A nanobody against a Russulaceae Smr domain-containing protein

A glutamate stands out from one helix of the target, an Smr domain-containing protein from Russulaceae, and the starting nanobody surrounds it with hydrogen bonds from CDR2. The rest of the site mixes arginines with hydrophobic side chains and runs out to the end of the chain. All structures here are computed, and each mutation's effect is inferred from a predicted interface rather than measured.

The target sequence is MHVCLAHNLQIEERTIDVHRLKTREAIRKAEIAIRDALAAGDTRLRVICGSGNHSLGKIPSLKLALVAAMEQHRIETEVDPYNPGVLNIKLPIS

The starting nanobody, numbered sequentially rather than by an antibody scheme, is QVQLVESGGGLVQVGGSLRLSCVVSGSIKSLGIAGWYRQAPGKRREMVADIFSSGNTYYAGSVKGRFTISRDNAKKTSYLQMNNVKPEDTGVYYCRLLNGGQYWGQGTQVTVSS

Co-folded model of the target and the binder:
């Protein structure tokens, strides 16, 4: 009975992958995931949106669209400090 | 500060209709994500419907096709139109706003009777 077992159960985070989806589809999938996360009481959601390989030296259009959509929803986001292809969505605890 | 005030709850006959309203007041720039949740006696609070700022709507399977969520951004109001109500729809309905934080109304009782 160790802290490691409880710690491992806390490591799993809700994650969706939208990097190959068109913008409209990616936004819908993110909205559904937000709904599911809120219902489950999760405080974080990871969105794999890609690093924007087609936009050398530019922010990827899908990531920009997702950030803009989250801003419109008044939801805080952060680009993952270790993976620029991941957007971390922060949800309020209540 | 942000306040949510529900109205429109009450007694409704099976198969009937009822419209709930949630007026948001206070310092907000937009509605963000507006939603309705419900809690029946002895059960956990469950999602009923959400409407995102995109205009997209999402429903619990048990209410899909019978309930409609909508919003009026100018009036800072969300609505839940409940049609063809069933006894299982009985409960306290809470409006919820996600706008930088999470805000809840006080709840309004809906009772479906035969």
């Amino acid at each position: 009975m160790h802290v490691c077992l409880a710690h491992n159960l806390q490591i799993e985070e809700r994650t969706i992958d939208v990097h190959r989806l068109k913008t409209r589809e990616a936004i819908r999938k993110a909205e559904i995931a937000i709904r599911d996360a809120l219902a489950a009481g999760d405080t974080r959601l990871r969105v794999i949106c890609g690093s924007g390989n087609h936009s050398l030296g530019k922010i990827p259009s899908l990531k920009l669209a997702l950030v803009a959509a989250m801003e419109q929803h008044r939801i805080e986001t952060e680009v993952d400090p270790y993976n620029p292809g991941v957007l971390n969505i922060k949800l309020p605890i209540s | 500060q942000v306040q949510l005030v529900e109205s429109g709850g009450g007694l409704v006959q099976v198969g009937g209709s009822l419209r709930l309203s949630c007026v948001v007041s206070g310092s907000i720039k937009s509605l963000g994500i507006a939603g309705w949740y419900r809690q029946a006696p002895g059960k956990r609070r469950e999602m009923v419907a959400d409407i995102f700022s995109s205009g997209n709507t999402y429903y619990a399977g048990s209410v899909k096709g019978r309930f409609t969520i909508s919003r009026d951004n100018a009036k800072k109001t969300s609505y839940l139109q409940m049609n063809n109500v069933k006894p299982e729809d009985t409960g306290v309905y809470y409006c919820r706003l996600l706008n930088g934080g999470q805000y809840w109304g006080q709840g309004t009782q809906v009772t479906v009777s035969s």

The first variant is G100R in CDR3, where the binder's glycine makes a main-chain hydrogen bond with target Arg74. Predicted affinity is higher than for the starting design. The new arginine keeps that bond and lies against Arg74, while binder Ser53 adds packing on target His73. The extra contact apparently outweighs the closeness of two positive charges, and this becomes the current lead.

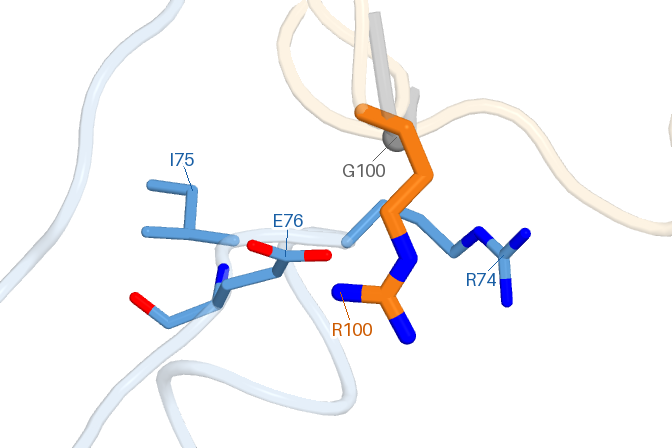
G100R beside target Arg74, Ile75 and Glu76, with the old residue in gray, the new one in orange and the target in blue. These views use one predicted model apiece and draw its polar contacts as dashes; the discussion ignores those that don't recur across predictions.

Y58D replaces a CDR2 tyrosine that hydrogen-bonds to target Glu31, the helix glutamate, and rests on it and Ile32. The mutation is expected to weaken the complex. The aspartate forms salt bridges with target Arg28 and Arg35, but the pose shifts, and binder Ile33, Met47 and Phe52 each give up a contact. Exposed ion pairs seem a poor trade for the ring and its hydroxyl.

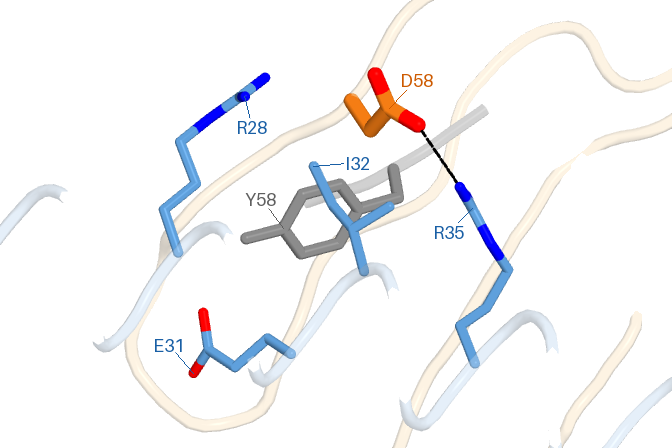
Y58D with target Arg28, Glu31, Ile32 and Arg35.

F52P alters the CDR2 phenylalanine that sits among target Glu31, Ile34 and His73. If it were made, binding would probably be severely compromised. The prediction finds no reliable pose. Proline removes a ring that bridges two target helices, and it may also distort the loop.

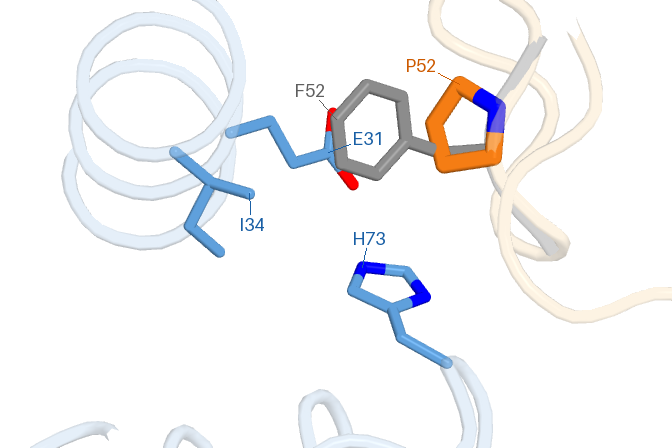
F52P laid onto the earlier pose, with target Glu31, Ile34 and His73.

N56Q lengthens a CDR2 side chain that touches and hydrogen-bonds to target Glu31. The bottom line is much poorer predicted binding. The amide now bonds to target Arg28 instead, which suggests that asparagine has just the reach to meet the glutamate.

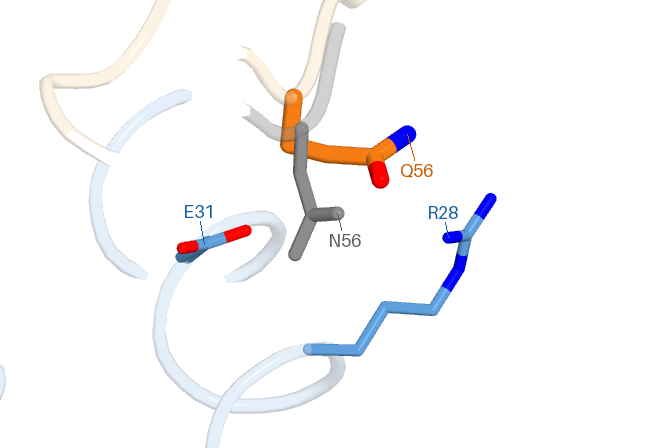
N56Q with target Arg28 and Glu31.

F52N puts a small polar group in place of the ring contacting target Glu31, Ile34 and His73. Modelled affinity is far lower than the current lead's, and no convincing complex emerges. Asparagine lacks proline's backbone constraint, so the missing ring is the simplest explanation for both results.

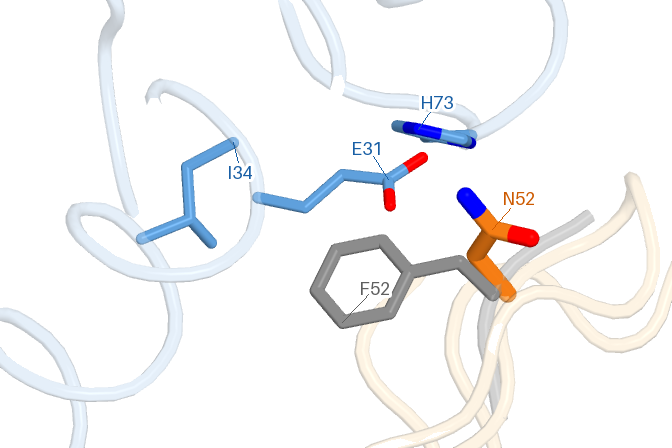
F52N superimposed on the earlier pose, with target Glu31, Ile34 and His73.

L31E and I33V come together in CDR1, where the leucine only grazes target Gln72 and Arg74, and the isoleucine rests on His73 and Ile75. The pair is expected to strengthen the complex. The new glutamate hardly reaches target Arg74, and the valine retains only His73. Binder Arg100 picks up a salt bridge to target Glu71 in this model, while binder Leu98 leaves target Leu38. The local contacts do not explain the gain, and neither mutation can be credited alone. Both are carried forward.

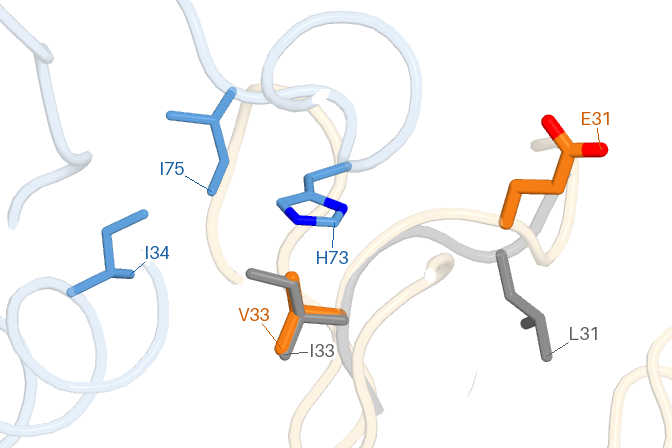
L31E and I33V with target Ile34, His73 and Ile75.

L98F enlarges a CDR3 residue lying on target Ile75 and Pro92. With this change, binding would probably improve. The ring keeps those partners and adds Leu38 and Leu91, plausibly covering the hydrophobic patch more fully. Binder Tyr37 reaches target Ala39, and binder Gln102 moves to pair its backbone with target Ile93, although binder Val33 loses target His73. Phe98 joins the current lead.

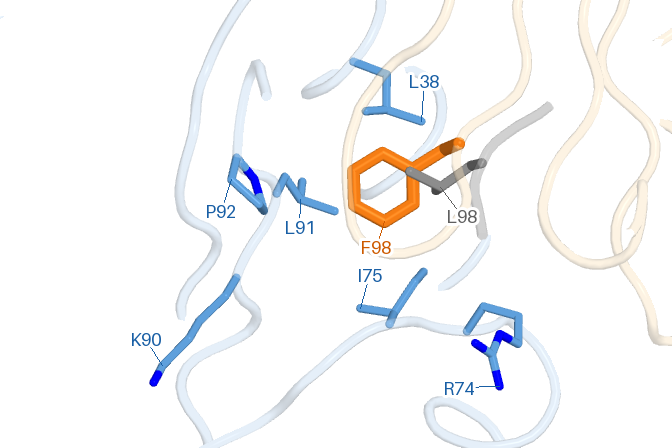
L98F with target Leu38, Arg74, Ile75, Lys90, Leu91 and Pro92.

S53G and Q102T change two loops at once. The CDR2 serine bonds to the backbone of target Gln72 and touches Gln72 and His73, while the CDR3 glutamine pairs with target Ile93. On balance, predicted binding is about the same. The glycine's backbone bonds to Gln72 and His73, the threonine bonds to the backbone of target Pro92, and binder Glu31 gains a salt bridge to target Arg74. New polar contacts seem to offset lost ones, and neither mutation is kept.

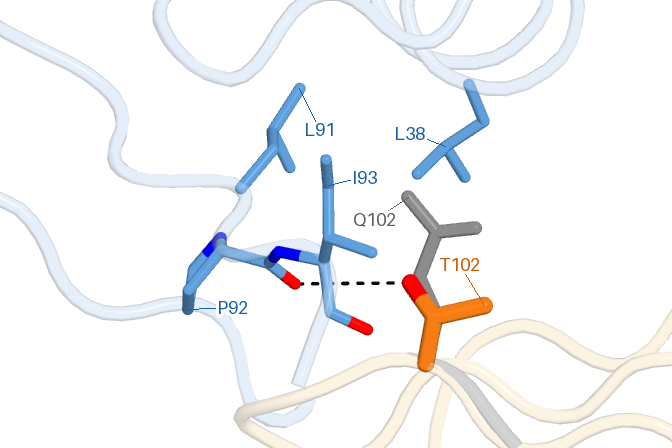
Q102T with target Leu38, Leu91, Pro92 and Ile93.

R100Y replaces the arginine that lies along target Arg74 and shares a backbone hydrogen bond with it. Computed affinity is similar to the current lead's. Tyrosine preserves the bond, removes the like charge and spreads onto target Ile75 and Glu76, but binder Asn99 loses its hydrogen bond to Arg74. A positive charge therefore looks dispensable here, though the lead retains arginine.

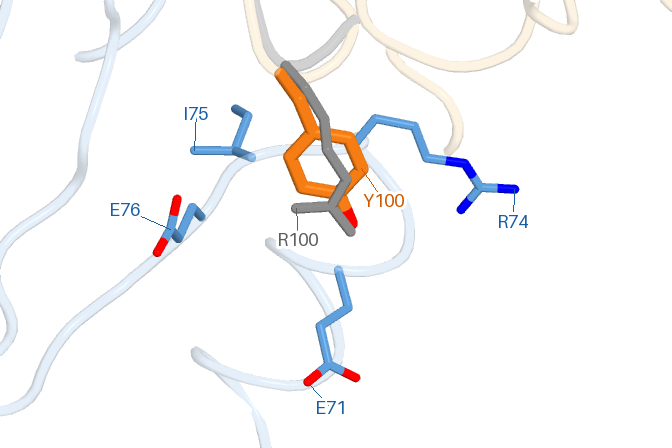
R100Y with target Glu71, Arg74, Ile75 and Glu76.

Q102I puts a branched hydrophobic residue where glutamine touches target Ile93 and pairs with its backbone. This is expected to weaken the complex greatly. The isoleucine sits on target Pro92 and Ser94 without a hydrogen bond, and binder Tyr37 loses target Ala39. Unlike threonine, it has no polar side chain to offer a substitute bond, which may matter in this background.

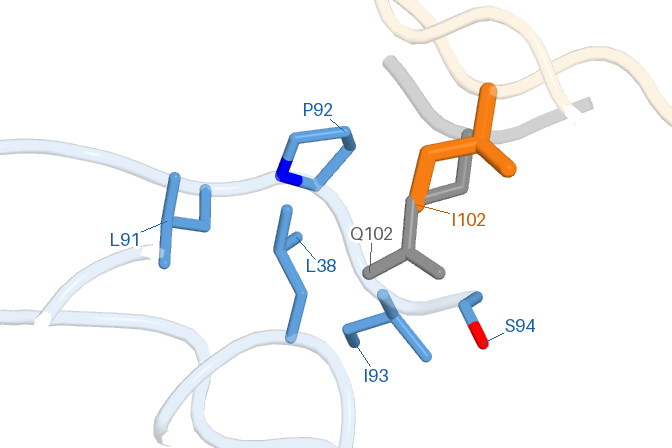
Q102I with target Leu38, Leu91, Pro92, Ile93 and Ser94.

R100G restores the starting glycine, removing the side chain that rests on target Arg74. Binding would probably suffer badly. Glycine only brushes target Arg74 and Pro92, and the hydrogen bonds from binder positions 99, 100 and 102 disappear. Glycine did make its backbone bond in the starting design, so a large side chain likely steadies this pairing without being strictly required for it.

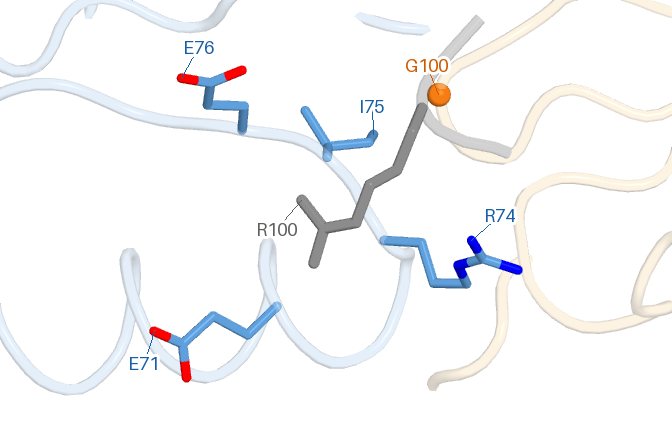
R100G with target Glu71, Arg74, Ile75 and Glu76.

F98V shrinks the residue covering target Leu38, Ile75, Leu91 and Pro92. The upshot is essentially unaffected binding in the prediction. Valine holds Leu38 and Pro92, while binder Gln102 trades its bond with target Ile93 for one to the Pro92 backbone. That rearrangement may compensate, and size alone evidently cannot explain the earlier gain from phenylalanine. The lead keeps Phe98.

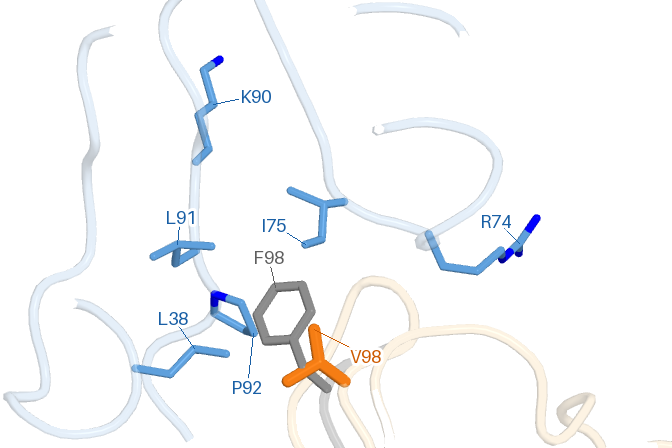
F98V with target Leu38, Arg74, Ile75, Lys90, Leu91 and Pro92.

F52N returns, now on a lead with altered CDR1 and CDR3, where the ring still meets target Glu31, Ile34 and His73. Predicted affinity is far lower. Again the nanobody cannot be placed with confidence, so gains elsewhere do not appear to cover for this ring.

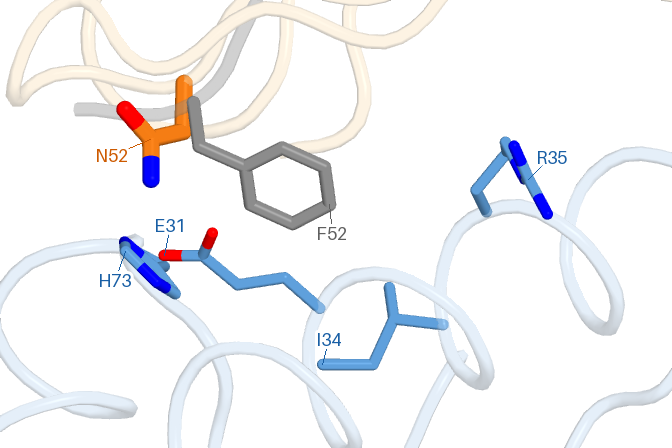
F52N overlaid on the earlier pose, with target Glu31, Ile34, Arg35 and His73.

G32E adds an acidic side chain to a CDR1 glycine that skims target His73 and Arg74. The complex is expected to be much weaker. There is no dependable pose to interpret, but there may be no room for the side chain, or the loop may need glycine's flexibility.

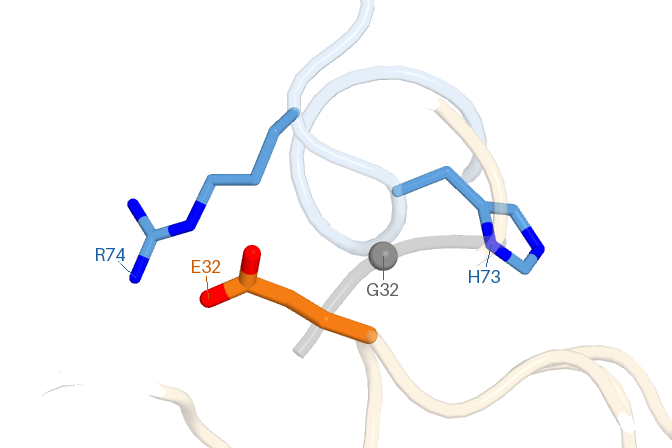
G32E with target His73 and Arg74.

R100T swaps the arginine alongside target Arg74 for a short, branched residue. If it were made, binding would probably fall sharply. Threonine makes only glancing contact with target Arg74 and Pro92, and the same CDR3 hydrogen bonds vanish as with glycine. A new salt bridge from binder Glu31 to target Arg74 does not rescue it. Threonine is presumably too short to brace the loop.

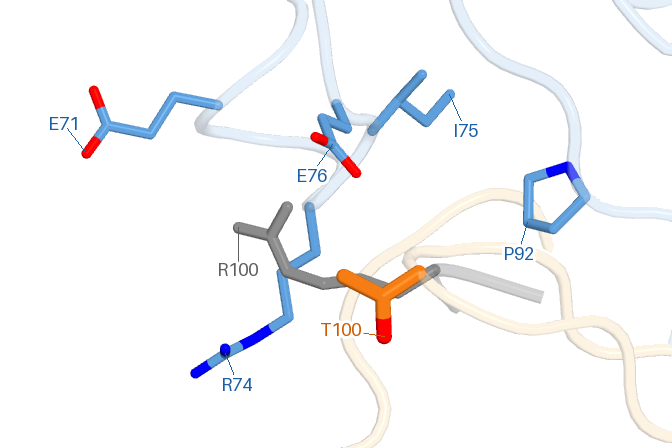
R100T with target Glu71, Arg74, Ile75, Glu76 and Pro92.

S53I and R100M replace the serine bonded to target Gln72 and the arginine paired with target Arg74. The net result is far poorer predicted binding, with no trustworthy pose. Isoleucine could crowd a spot that accommodates serine or glycine, but the effects of the two mutations cannot be separated.

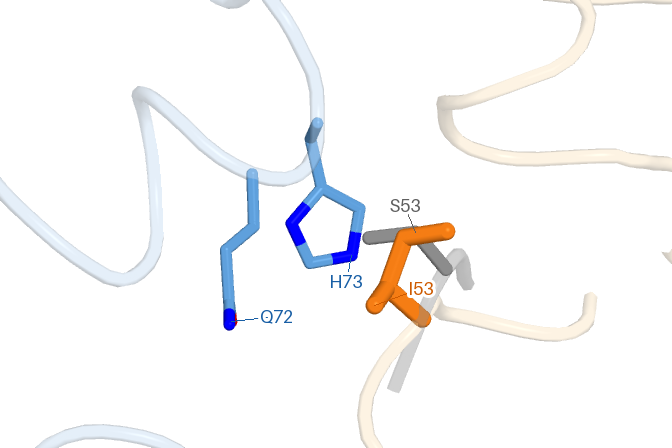
S53I with target Gln72 and His73.

Y58D is tried on the current lead, whose tyrosine lies across target Arg28, Glu31 and Ile32 and bonds to Glu31. Modelled affinity is far lower. Aspartate touches Ile32 and forms a salt bridge with target Arg35, but abandons Glu31, and binder Asn99 loses its bond to target Arg74. Once more, charge pairing seems unable to replace the tyrosine.

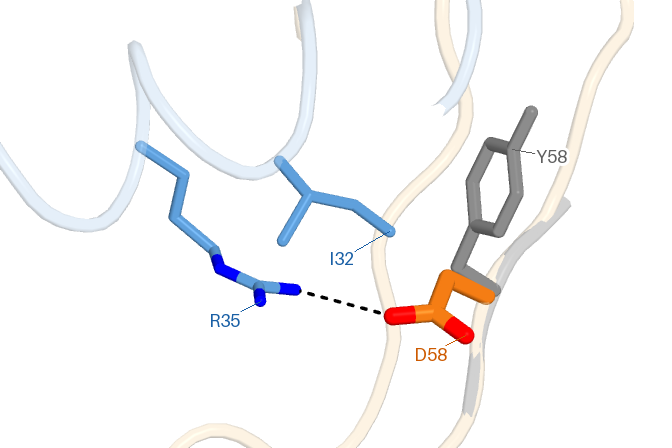
Y58D with target Ile32 and Arg35, the old binder laid onto the new pose.

Q102T now comes alone, replacing the glutamine paired with target Ile93. It is expected to leave the complex about as stable as before. Threonine again bonds to the backbone of target Pro92, apparently an even exchange, and it is not adopted. This also suggests that S53G was roughly neutral in the earlier pair.

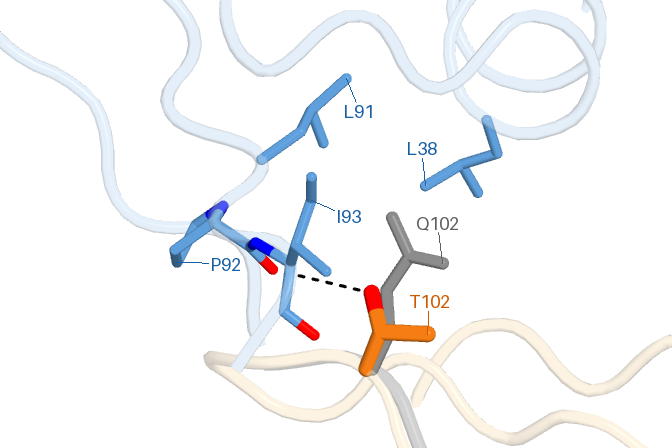
Q102T beside target Leu38, Leu91, Pro92 and Ile93.

F98L and Q102I together alter the ring on target Leu38, Ile75, Leu91 and Pro92 and the glutamine on target Ile93. Binding would probably be little changed. Leucine keeps all of that patch except Leu91, and isoleucine rests on target Pro92 and Ser94. Those are the same contacts it made beside Phe98, so they do not explain why it is tolerated now. The two positions appear to be coupled, and the lead stays as it is.

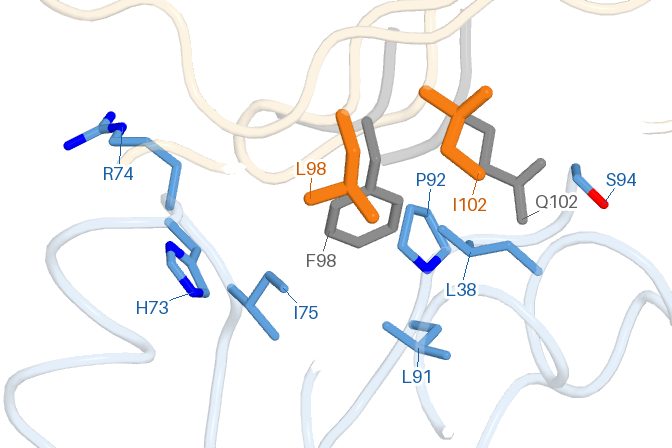
F98L and Q102I with target Leu38, His73, Arg74, Ile75, Leu91, Pro92 and Ser94.

The best design overall carries L31E, I33V, L98F and G100R. Its interface is confidently modelled, and it is predicted to bind far better than the starting nanobody.

Its sequence is QVQLVESGGGLVQVGGSLRLSCVVSGSIKSEGVAGWYRQAPGKRREMVADIFSSGNTYYAGSVKGRFTISRDNAKKTSYLQMNNVKPEDTGVYYCRLFNRGQYWGQGTQVTVSS

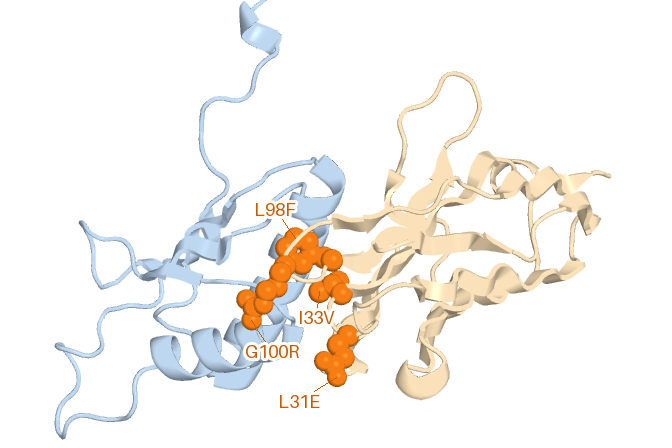
The whole final complex, with the target in pale blue, the binder in pale orange and the side chains that differ from the start as orange spheres.

The predictions favor a binder that holds the target's helices with CDR2 and its loops with CDR3. In CDR2, that means Phe52 against target Ile34 and His73, with Ser54, Asn56 and Tyr58 hydrogen-bonded to target Glu31, and probably a small residue at binder position 53. In CDR3, they favor a large side chain at 100, arginine or tyrosine, lying along target Arg74 while the backbones pair. Position 98 suits a hydrophobic residue over target Leu38 and Pro92, with valine doing about as well as phenylalanine. Beside Phe98, position 102 does best with a polar residue that bonds to the target's C-terminal backbone.

The predictions argue against removing the binder's rings at 52 or 58, lengthening Asn56, putting glutamate at 32, using glycine or threonine at 100, or combining Ile102 with Phe98. Salt bridges to the target's arginines form readily in these models, but they do not make up for losing the tyrosine on target Glu31 or the backbone pairing with target Arg74.